User: The target is a DUF2750 domain-containing protein from Alteromonadaceae.

Target sequence: MATAIPTDVETLIENIRIEQFWWDGVQIKIPFHCVYACIPNPVADEWKLINGVKVPLIRVDKYLIPLWDPFHQNMSEMPKLAVVISHHKGNQFGLFAYPADHIDEHIMLSYDEWFETQSSFQ

Starting nanobody sequence: EVQLAESGGGLVEPGGSLRLSCAASGRTFFIDLLGWGRQAPGKQRELVATISNTGRTNYVDSVKGRFTISRDNAKNTVYLQMNSLKPEDTAVYYCNAKSLLFGGGVYESWGQGTQVTVSS

Predicted starting complex, target first:
């Protein structure tokens, strides 16, 4: 007896909304369900040295989170936007942010297309 | 995979110049950031210069004004022009390539390195 995939799971498998934004000439592409918030004109509550990199920390709700250049280069100035990303590692919830100059229109990818982009760097 | 091949290292007197080259091959279409790192004896490797697909550059303070990174996208090649060389620039120089994966992961590749020695 074959087990049918629930319709809502099948929908997730078929289409993934991808948010796109630009920072310093690099286009960052994040699944929409990972975007927690977008903060214009973010302000650093403090700066920390993390693994040799100066990282501003910004406050988002009750959290104080790092604003990371996607390649972990030093942040010399605050960006126009902070795109806050949620992630789970096992049972642990976490937030961090990417800087952005502006946000582009989102795109839709099928799961097959998404898988292809992930495996092309294998 | 991305493969990186460095060339141009050598022995040079203080105040001299060298130009390093790094040819990238393999899955190069997806490279977002090219750069040069260096590792001096007994020290940790440090990234000293980077250049993006749009030509934006970043340098560590110790090389600003002396080193210039550039790229030729048609040849998938990155260059490091090193001027006013000092003995403290002596290191193995490594080419670096980074790609930002969908979802925020970073794929990184390093070359095998080319020796630069600055001494009289």

All structures and effects discussed here are computed, and none is measured.

What does T54G+F102Y do to the starting nanobody?

Reply: Predicted affinity is lower, so the starting design remains the reference, the best design so far. In it, binder T54 only grazes target G25, while binder F102 in CDR3 lies against target K29, L109, W114 and T117 and makes a backbone hydrogen bond to Q118. Glycine makes CDR2 more flexible and tyrosine adds a hydroxyl, but the variant has no reliable pose to show which matters.

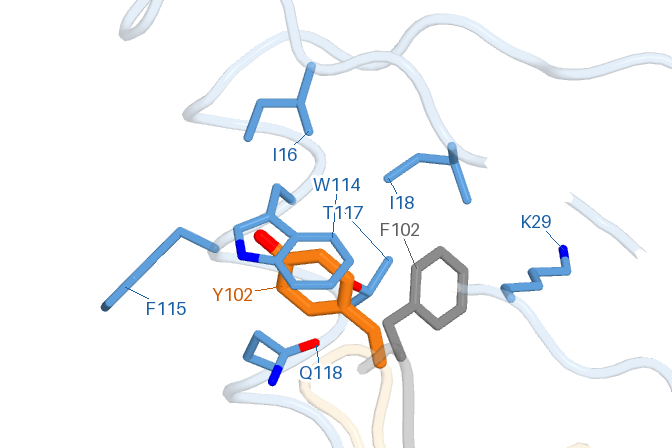
F102Y is overlaid on the reference pose, with the old side chain gray, the new one orange and target residues, including K29, W114 and T117, blue. Here and below, any dashes link polar atoms that lie close in one sampled model; the description keeps to bonds found in a majority of the models.

User: What about G105E+E108D?

Reply: Predicted affinity is much higher, and this variant becomes the reference. Neither binder position has a steady target contact beforehand. Afterwards E105 just brushes target Q118, and D108 still has none, so the contacts do not explain the gain. Replacing glycine might steady CDR3, but neither substitution can be credited alone.

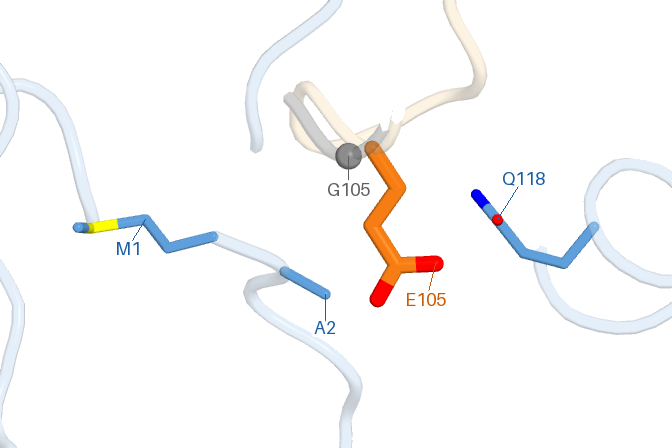
G105E is shown with target M1, A2 and Q118.

User: How does D32N+K98Q fare?

Reply: It is expected to hurt badly and is not kept. In the reference, binder D32 rests against target V26 and F71, and binder K98 also meets F71. Both substitutions trade a charge for a neutral amide. The charges may help organize the loops around that ring, though the variant cannot be placed with confidence.

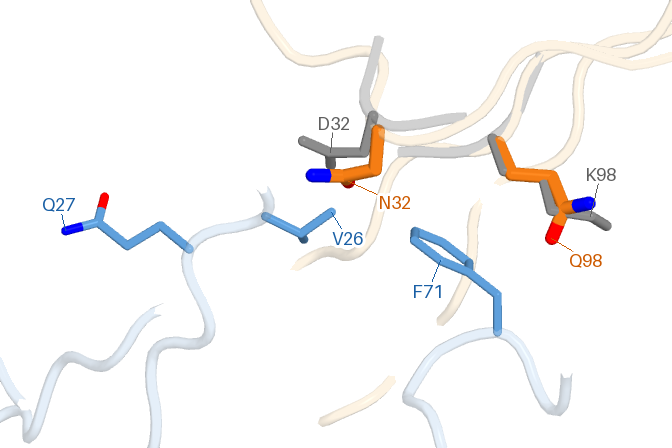
D32N+K98Q is overlaid on the reference pose beside target V26, Q27 and F71.

User: And S52K+S99G?

Reply: This pair is predicted to be very harmful, so the reference stands. Binder S52 barely reaches target D24, and binder S99 sits against target F121. A lysine near an aspartate might look attractive, yet no dependable pose emerges. The long side chain may not fit, or glycine may loosen CDR3.

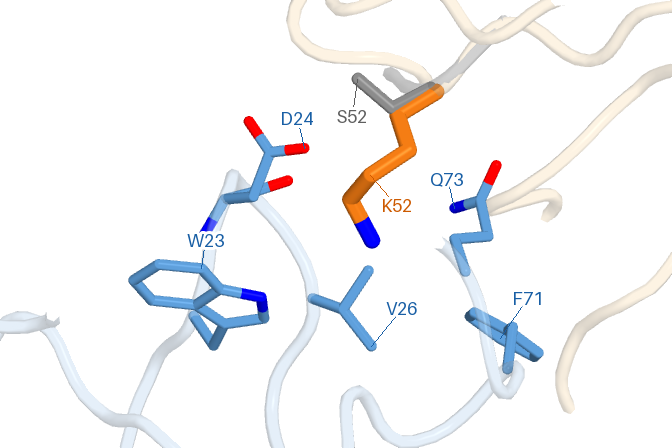
S52K is overlaid on the reference pose near target W23, D24 and Q73.

User: What happens with S99Y+G103Y?

Reply: Predicted affinity is lower, and the pair is dropped. Binder Y99 still meets target F121. Binder Y103 keeps the glycine's backbone hydrogen bond with target K29 and adds packing against P31, C34 and W114. Elsewhere, binder F102 gains packing with target I18 and Q118, while binder L33 loses target Q73. The added bulk may shift the binder at a cost that the new contacts do not repay.

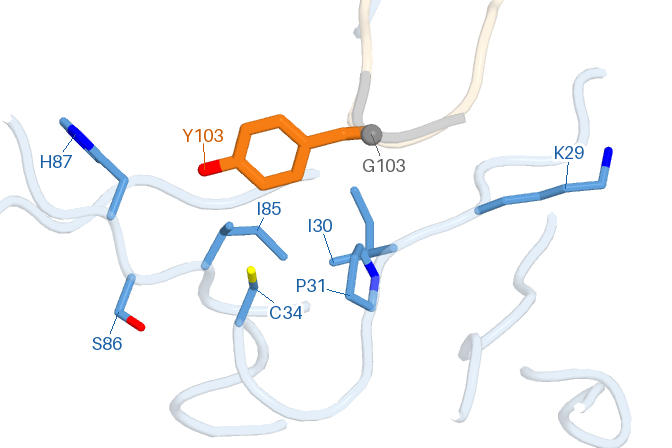
G103Y is shown with target K29, P31 and C34.

User: What is the effect of R56Y+L101P?

Reply: It is expected to hurt a great deal, leaving the reference unchanged. Binder R56 lies against target D24 and binder L101 against target F121, whereas the variant has no reliable placement. Tyrosine removes a positive charge beside an acid, and proline restricts the CDR3 backbone. Either could be responsible.

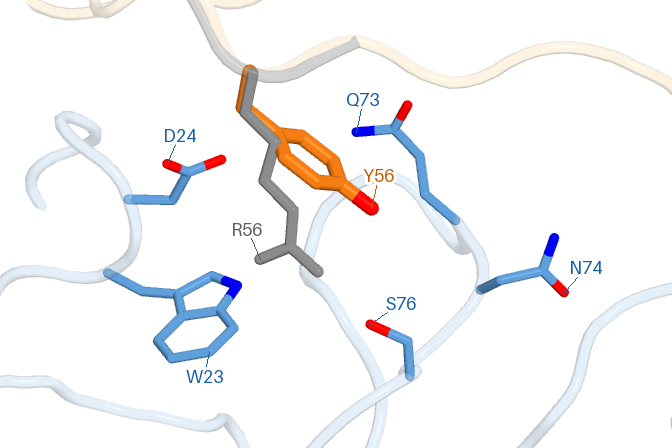
R56Y is overlaid on the reference pose near target D24, Q73 and N74.

User: How about F30L+F102Y?

Reply: This is predicted to be helpful, and both substitutions enter the reference. Binder L30 keeps the contact with target F121. Binder Y102 retains the phenylalanine's contacts, reaches target I18 and adds a hydrogen bond to target K29, plausibly suiting a hydrophobic patch with a polar edge. Binder S52 also gains a hydrogen bond to target D24.

Neither substitution is isolated. Still, the result suggests that the earlier loss with F102Y comes from T54G or from the different background.

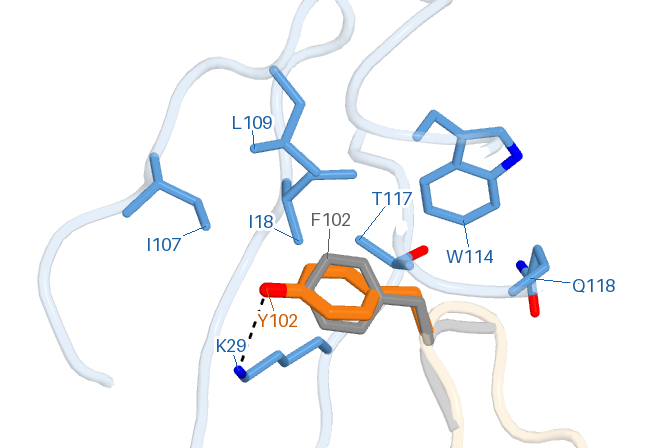
F102Y is shown with target I18, K29, L109 and W114.

User: What does D32T+L100A do?

Reply: Predicted affinity is far lower, so neither is kept. Binder L100 nestles among target V26, I28, P70 and F71, and binder D32 shares V26 and F71. Alanine probably leaves this hydrophobic patch underfilled, while threonine removes a charge. With no trustworthy pose and both changed together, their effects cannot be separated.

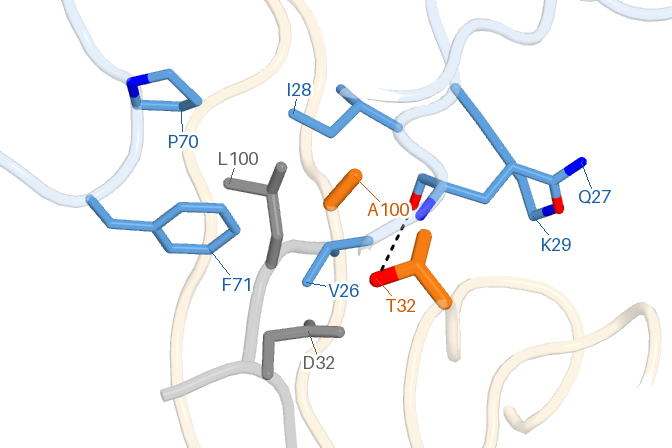
D32T+L100A is shown with target V26, I28, P70 and F71.

User: And T50W+G104E?

Reply: The pair is predicted to be very harmful and is set aside. Binder T50 touches and hydrogen-bonds to target Q73, while binder G104 skims target K29, I30 and Y98. The variant's position is uncertain. Tryptophan removes a small hydrogen-bonding partner, and either larger side chain could crowd the interface.

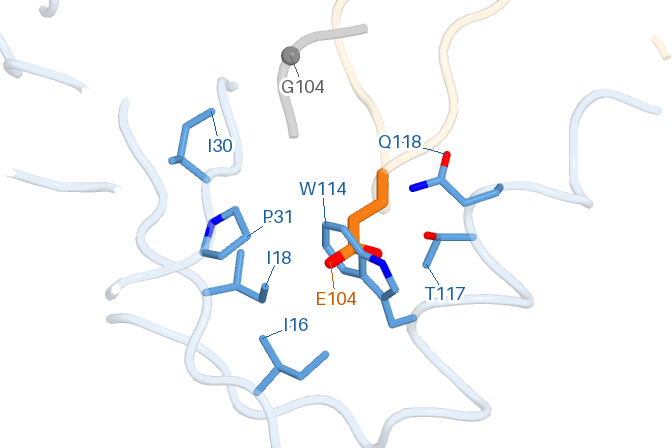
G104E is overlaid on the reference pose near target I30, P31 and W114.

User: What about N58Q alone?

Reply: It is expected to help and joins the reference. Binder N58 hydrogen-bonds to target Q73 and N74 and leans on Q73. Q58 lies against both and hydrogen-bonds to the backbone of N74. The extra methylene seems to fit the amide better to this polar loop, even though binder S52 loses its hydrogen bond to target D24.

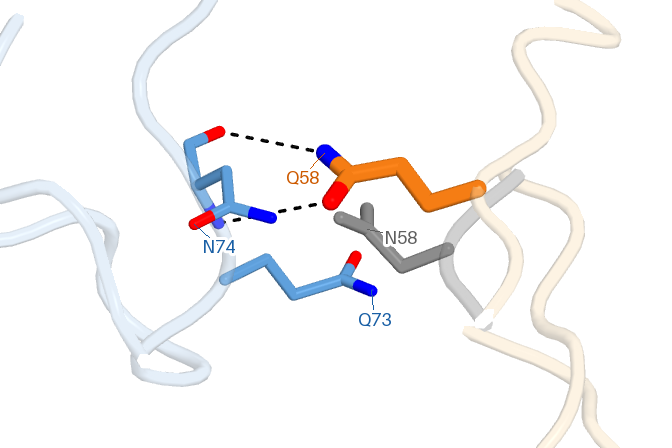
N58Q is shown with target Q73 and N74.

User: How does L100Y compare?

Reply: Predicted affinity is much lower, so leucine stays. Its contacts with target V26, I28, P70 and F71 give way to an unresolved pose. The patch probably suits a compact aliphatic side chain better than a larger, rigid ring with a polar tip.

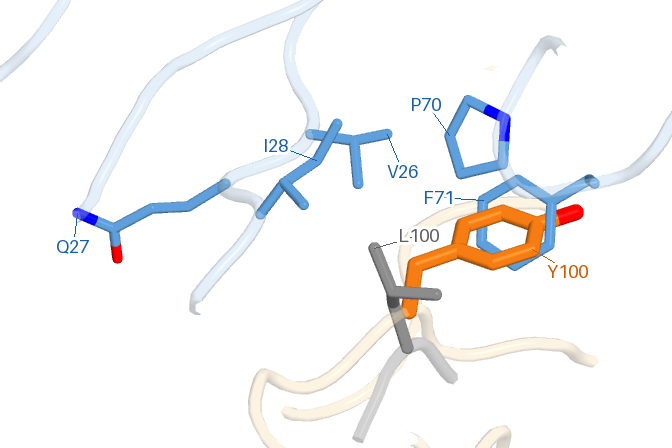
L100Y is overlaid on the reference pose beside target V26, I28, P70 and F71.

User: What happens with D32I?

Reply: It is expected to hurt severely, and aspartate is retained. Binder D32 touches the hydrophobic target residues V26 and F71, yet isoleucine yields no convincing pose. Together with the paired losses involving asparagine and threonine, this suggests a role for aspartate's charge or shape that its target contacts do not reveal.

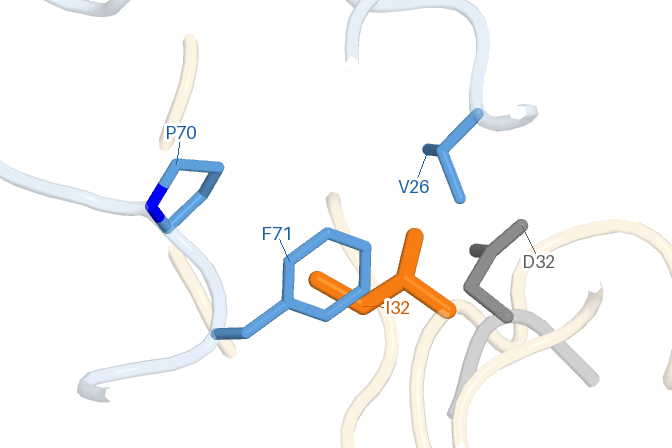
D32I is shown with target V26, P70 and F71.

User: And S52Y+K98V?

Reply: Predicted affinity is far lower, and the reference holds. Binder S52 only grazes target D24, and binder K98 lies against target F71. The variant cannot be placed reliably. Tyrosine may be too large, or valine too short to reach the ring. Both positions also change in earlier unfavorable pairs, but never alone.

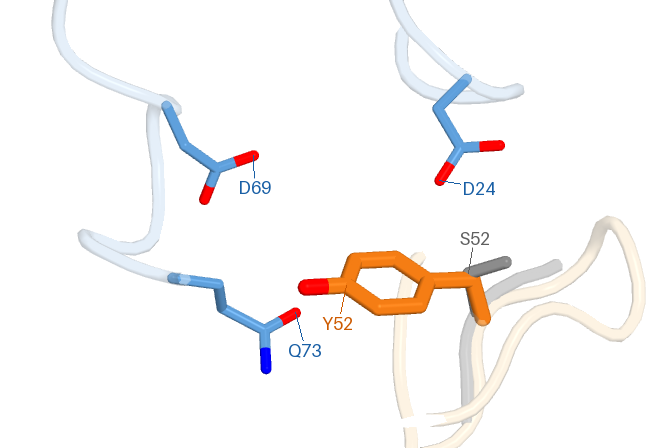
S52Y is overlaid on the reference pose near target D24, D69 and Q73.

User: What does R27T+L33Q do?

Reply: It is predicted to be very harmful and is not carried forward. Binder R27 hydrogen-bonds to the backbone of target S120, whereas T27 has no steady contact. Binder L33 lies against target F71 and Q73, and Q33 keeps F71 while hydrogen-bonding to Q73.

Binder F29 also replaces L30 against target F121, and binder N53 gains a hydrogen bond to the backbone of target G25. CDR1 seems to rearrange, and the new bonds apparently do not make up for what is lost.

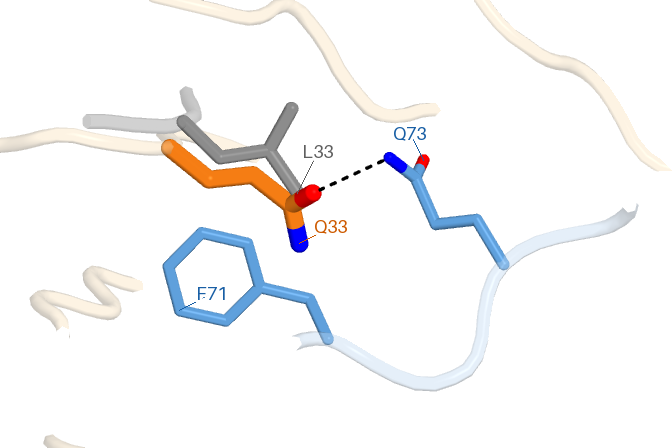
L33Q is shown with target F71 and Q73.

User: How about L33G?

Reply: Predicted affinity is much lower, so L33 remains. Glycine removes the side chain that meets target F71 and Q73, and no dependable pose results. Lost packing and a looser backbone are both plausible causes.

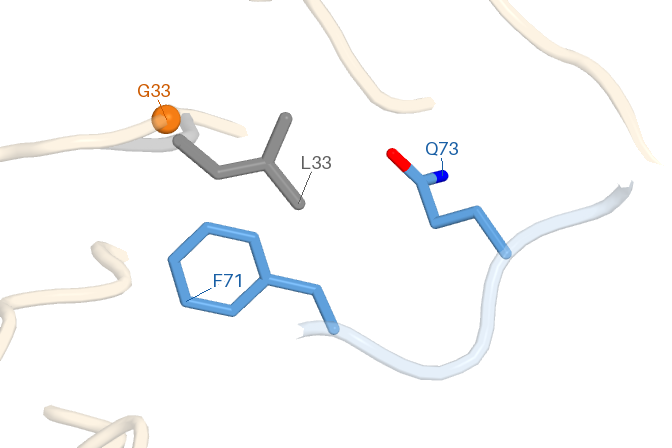
L33G is overlaid on the reference pose beside target F71 and Q73.

User: What about L101P by itself?

Reply: It is expected to hurt greatly and is rejected. Binder L101 rests on target F121, while the proline variant has no clear placement. Proline has less reach, lacks a backbone NH and may distort CDR3. It could account for the R56Y+L101P result, leaving the effect of R56Y unknown.

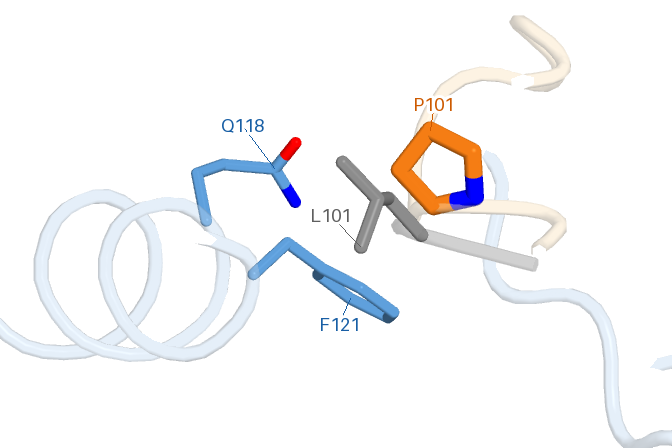
L101P is shown with target Q118 and F121.

User: How does L100F+Y102S fare?

Reply: Predicted affinity is far lower, and the reference is unchanged. Phenylalanine puts a ring where binder L100 fits against target V26, I28, P70 and F71. Serine removes the ring with which binder Y102 covers target I18, K29, L109, W114 and T117. The pose is unresolved, so crowding at one site and a gap at the other are only inferences.

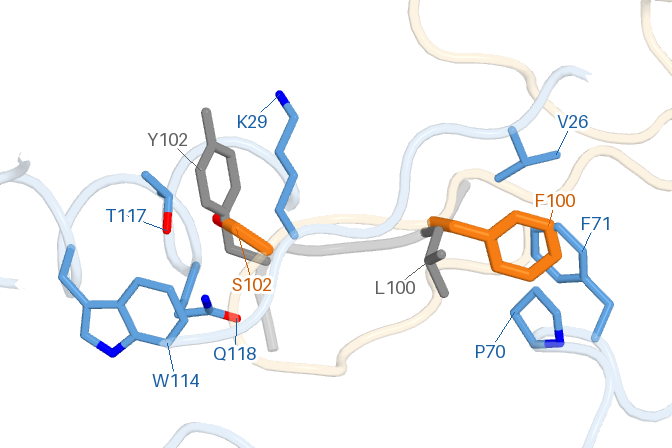
L100F+Y102S is overlaid on the reference pose with target V26, K29, F71 and W114.

User: And R27I?

Reply: This is predicted to be very harmful, so arginine stays. An isoleucine side chain cannot donate the hydrogen bond that binder R27 makes to the backbone of target S120, and the variant has no reliable pose. Arginine's reach and polar tip probably matter, which also fits the loss with R27T+L33Q.

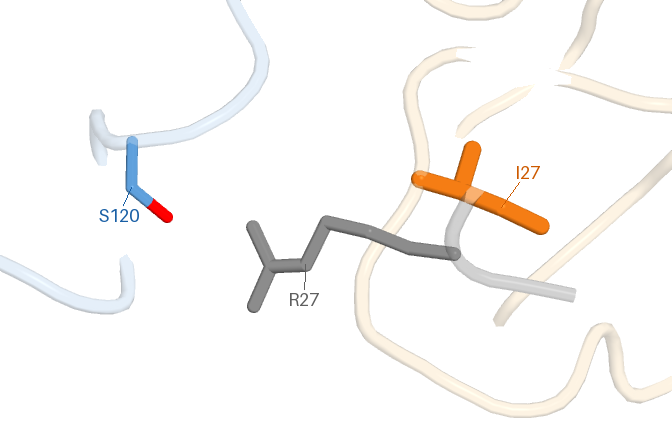
R27I is shown with target S120.

User: Which design is best overall?

Reply: It carries F30L+N58Q+F102Y+G105E+E108D. Its predicted affinity is much higher than that of the starting design, and its interface is modelled with confidence.

Final sequence: EVQLAESGGGLVEPGGSLRLSCAASGRTFLIDLLGWGRQAPGKQRELVATISNTGRTQYVDSVKGRFTISRDNAKNTVYLQMNSLKPEDTAVYYCNAKSLLYGGEVYDSWGQGTQVTVSS

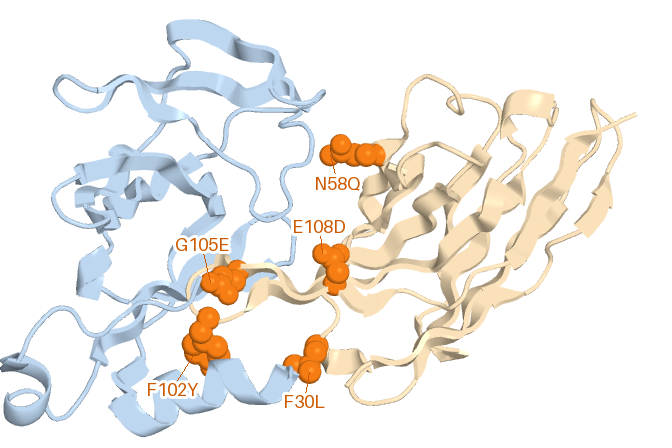
The whole final complex is shown with the target pale blue, the binder pale orange and the side chains that differ from the start as orange spheres.

User: What does this target want from a binder?

Reply: The predictions favor closely fitted cover of three hydrophobic areas. Around target V26 and F71, they favor leucine at binder positions 33 and 100 and aspartate at 32, alongside K98 and V106. Target F121 is met by binder L30, S99, L101 and Y107. The patch around target L109 and W114 appears to suit an aromatic ring at binder position 102, where tyrosine also hydrogen-bonds to target K29, as does the backbone of binder G103.

Among polar contacts, the predictions favor arginine at binder position 27 for the backbone of target S120, and glutamine at 58 for target Q73 and N74. The best model also pairs binder T50 with target Q73, and binder T54 and R56 with target D24, through a hydrogen bond and a salt bridge respectively. Binder E105 and D108 are favored together, for reasons the contacts leave unexplained.

In the binder, the predictions argue against tyrosine at 100, proline at 101, glycine at 33 and isoleucine at 27 or 32. Less certainly, because the evidence comes from pairs, they disfavor shrinking 100 or 102, replacing K98, and adding bulk at 50, 52, 103 or 104. Extra contacts alone do not ensure higher predicted affinity, particularly when existing ones are lost.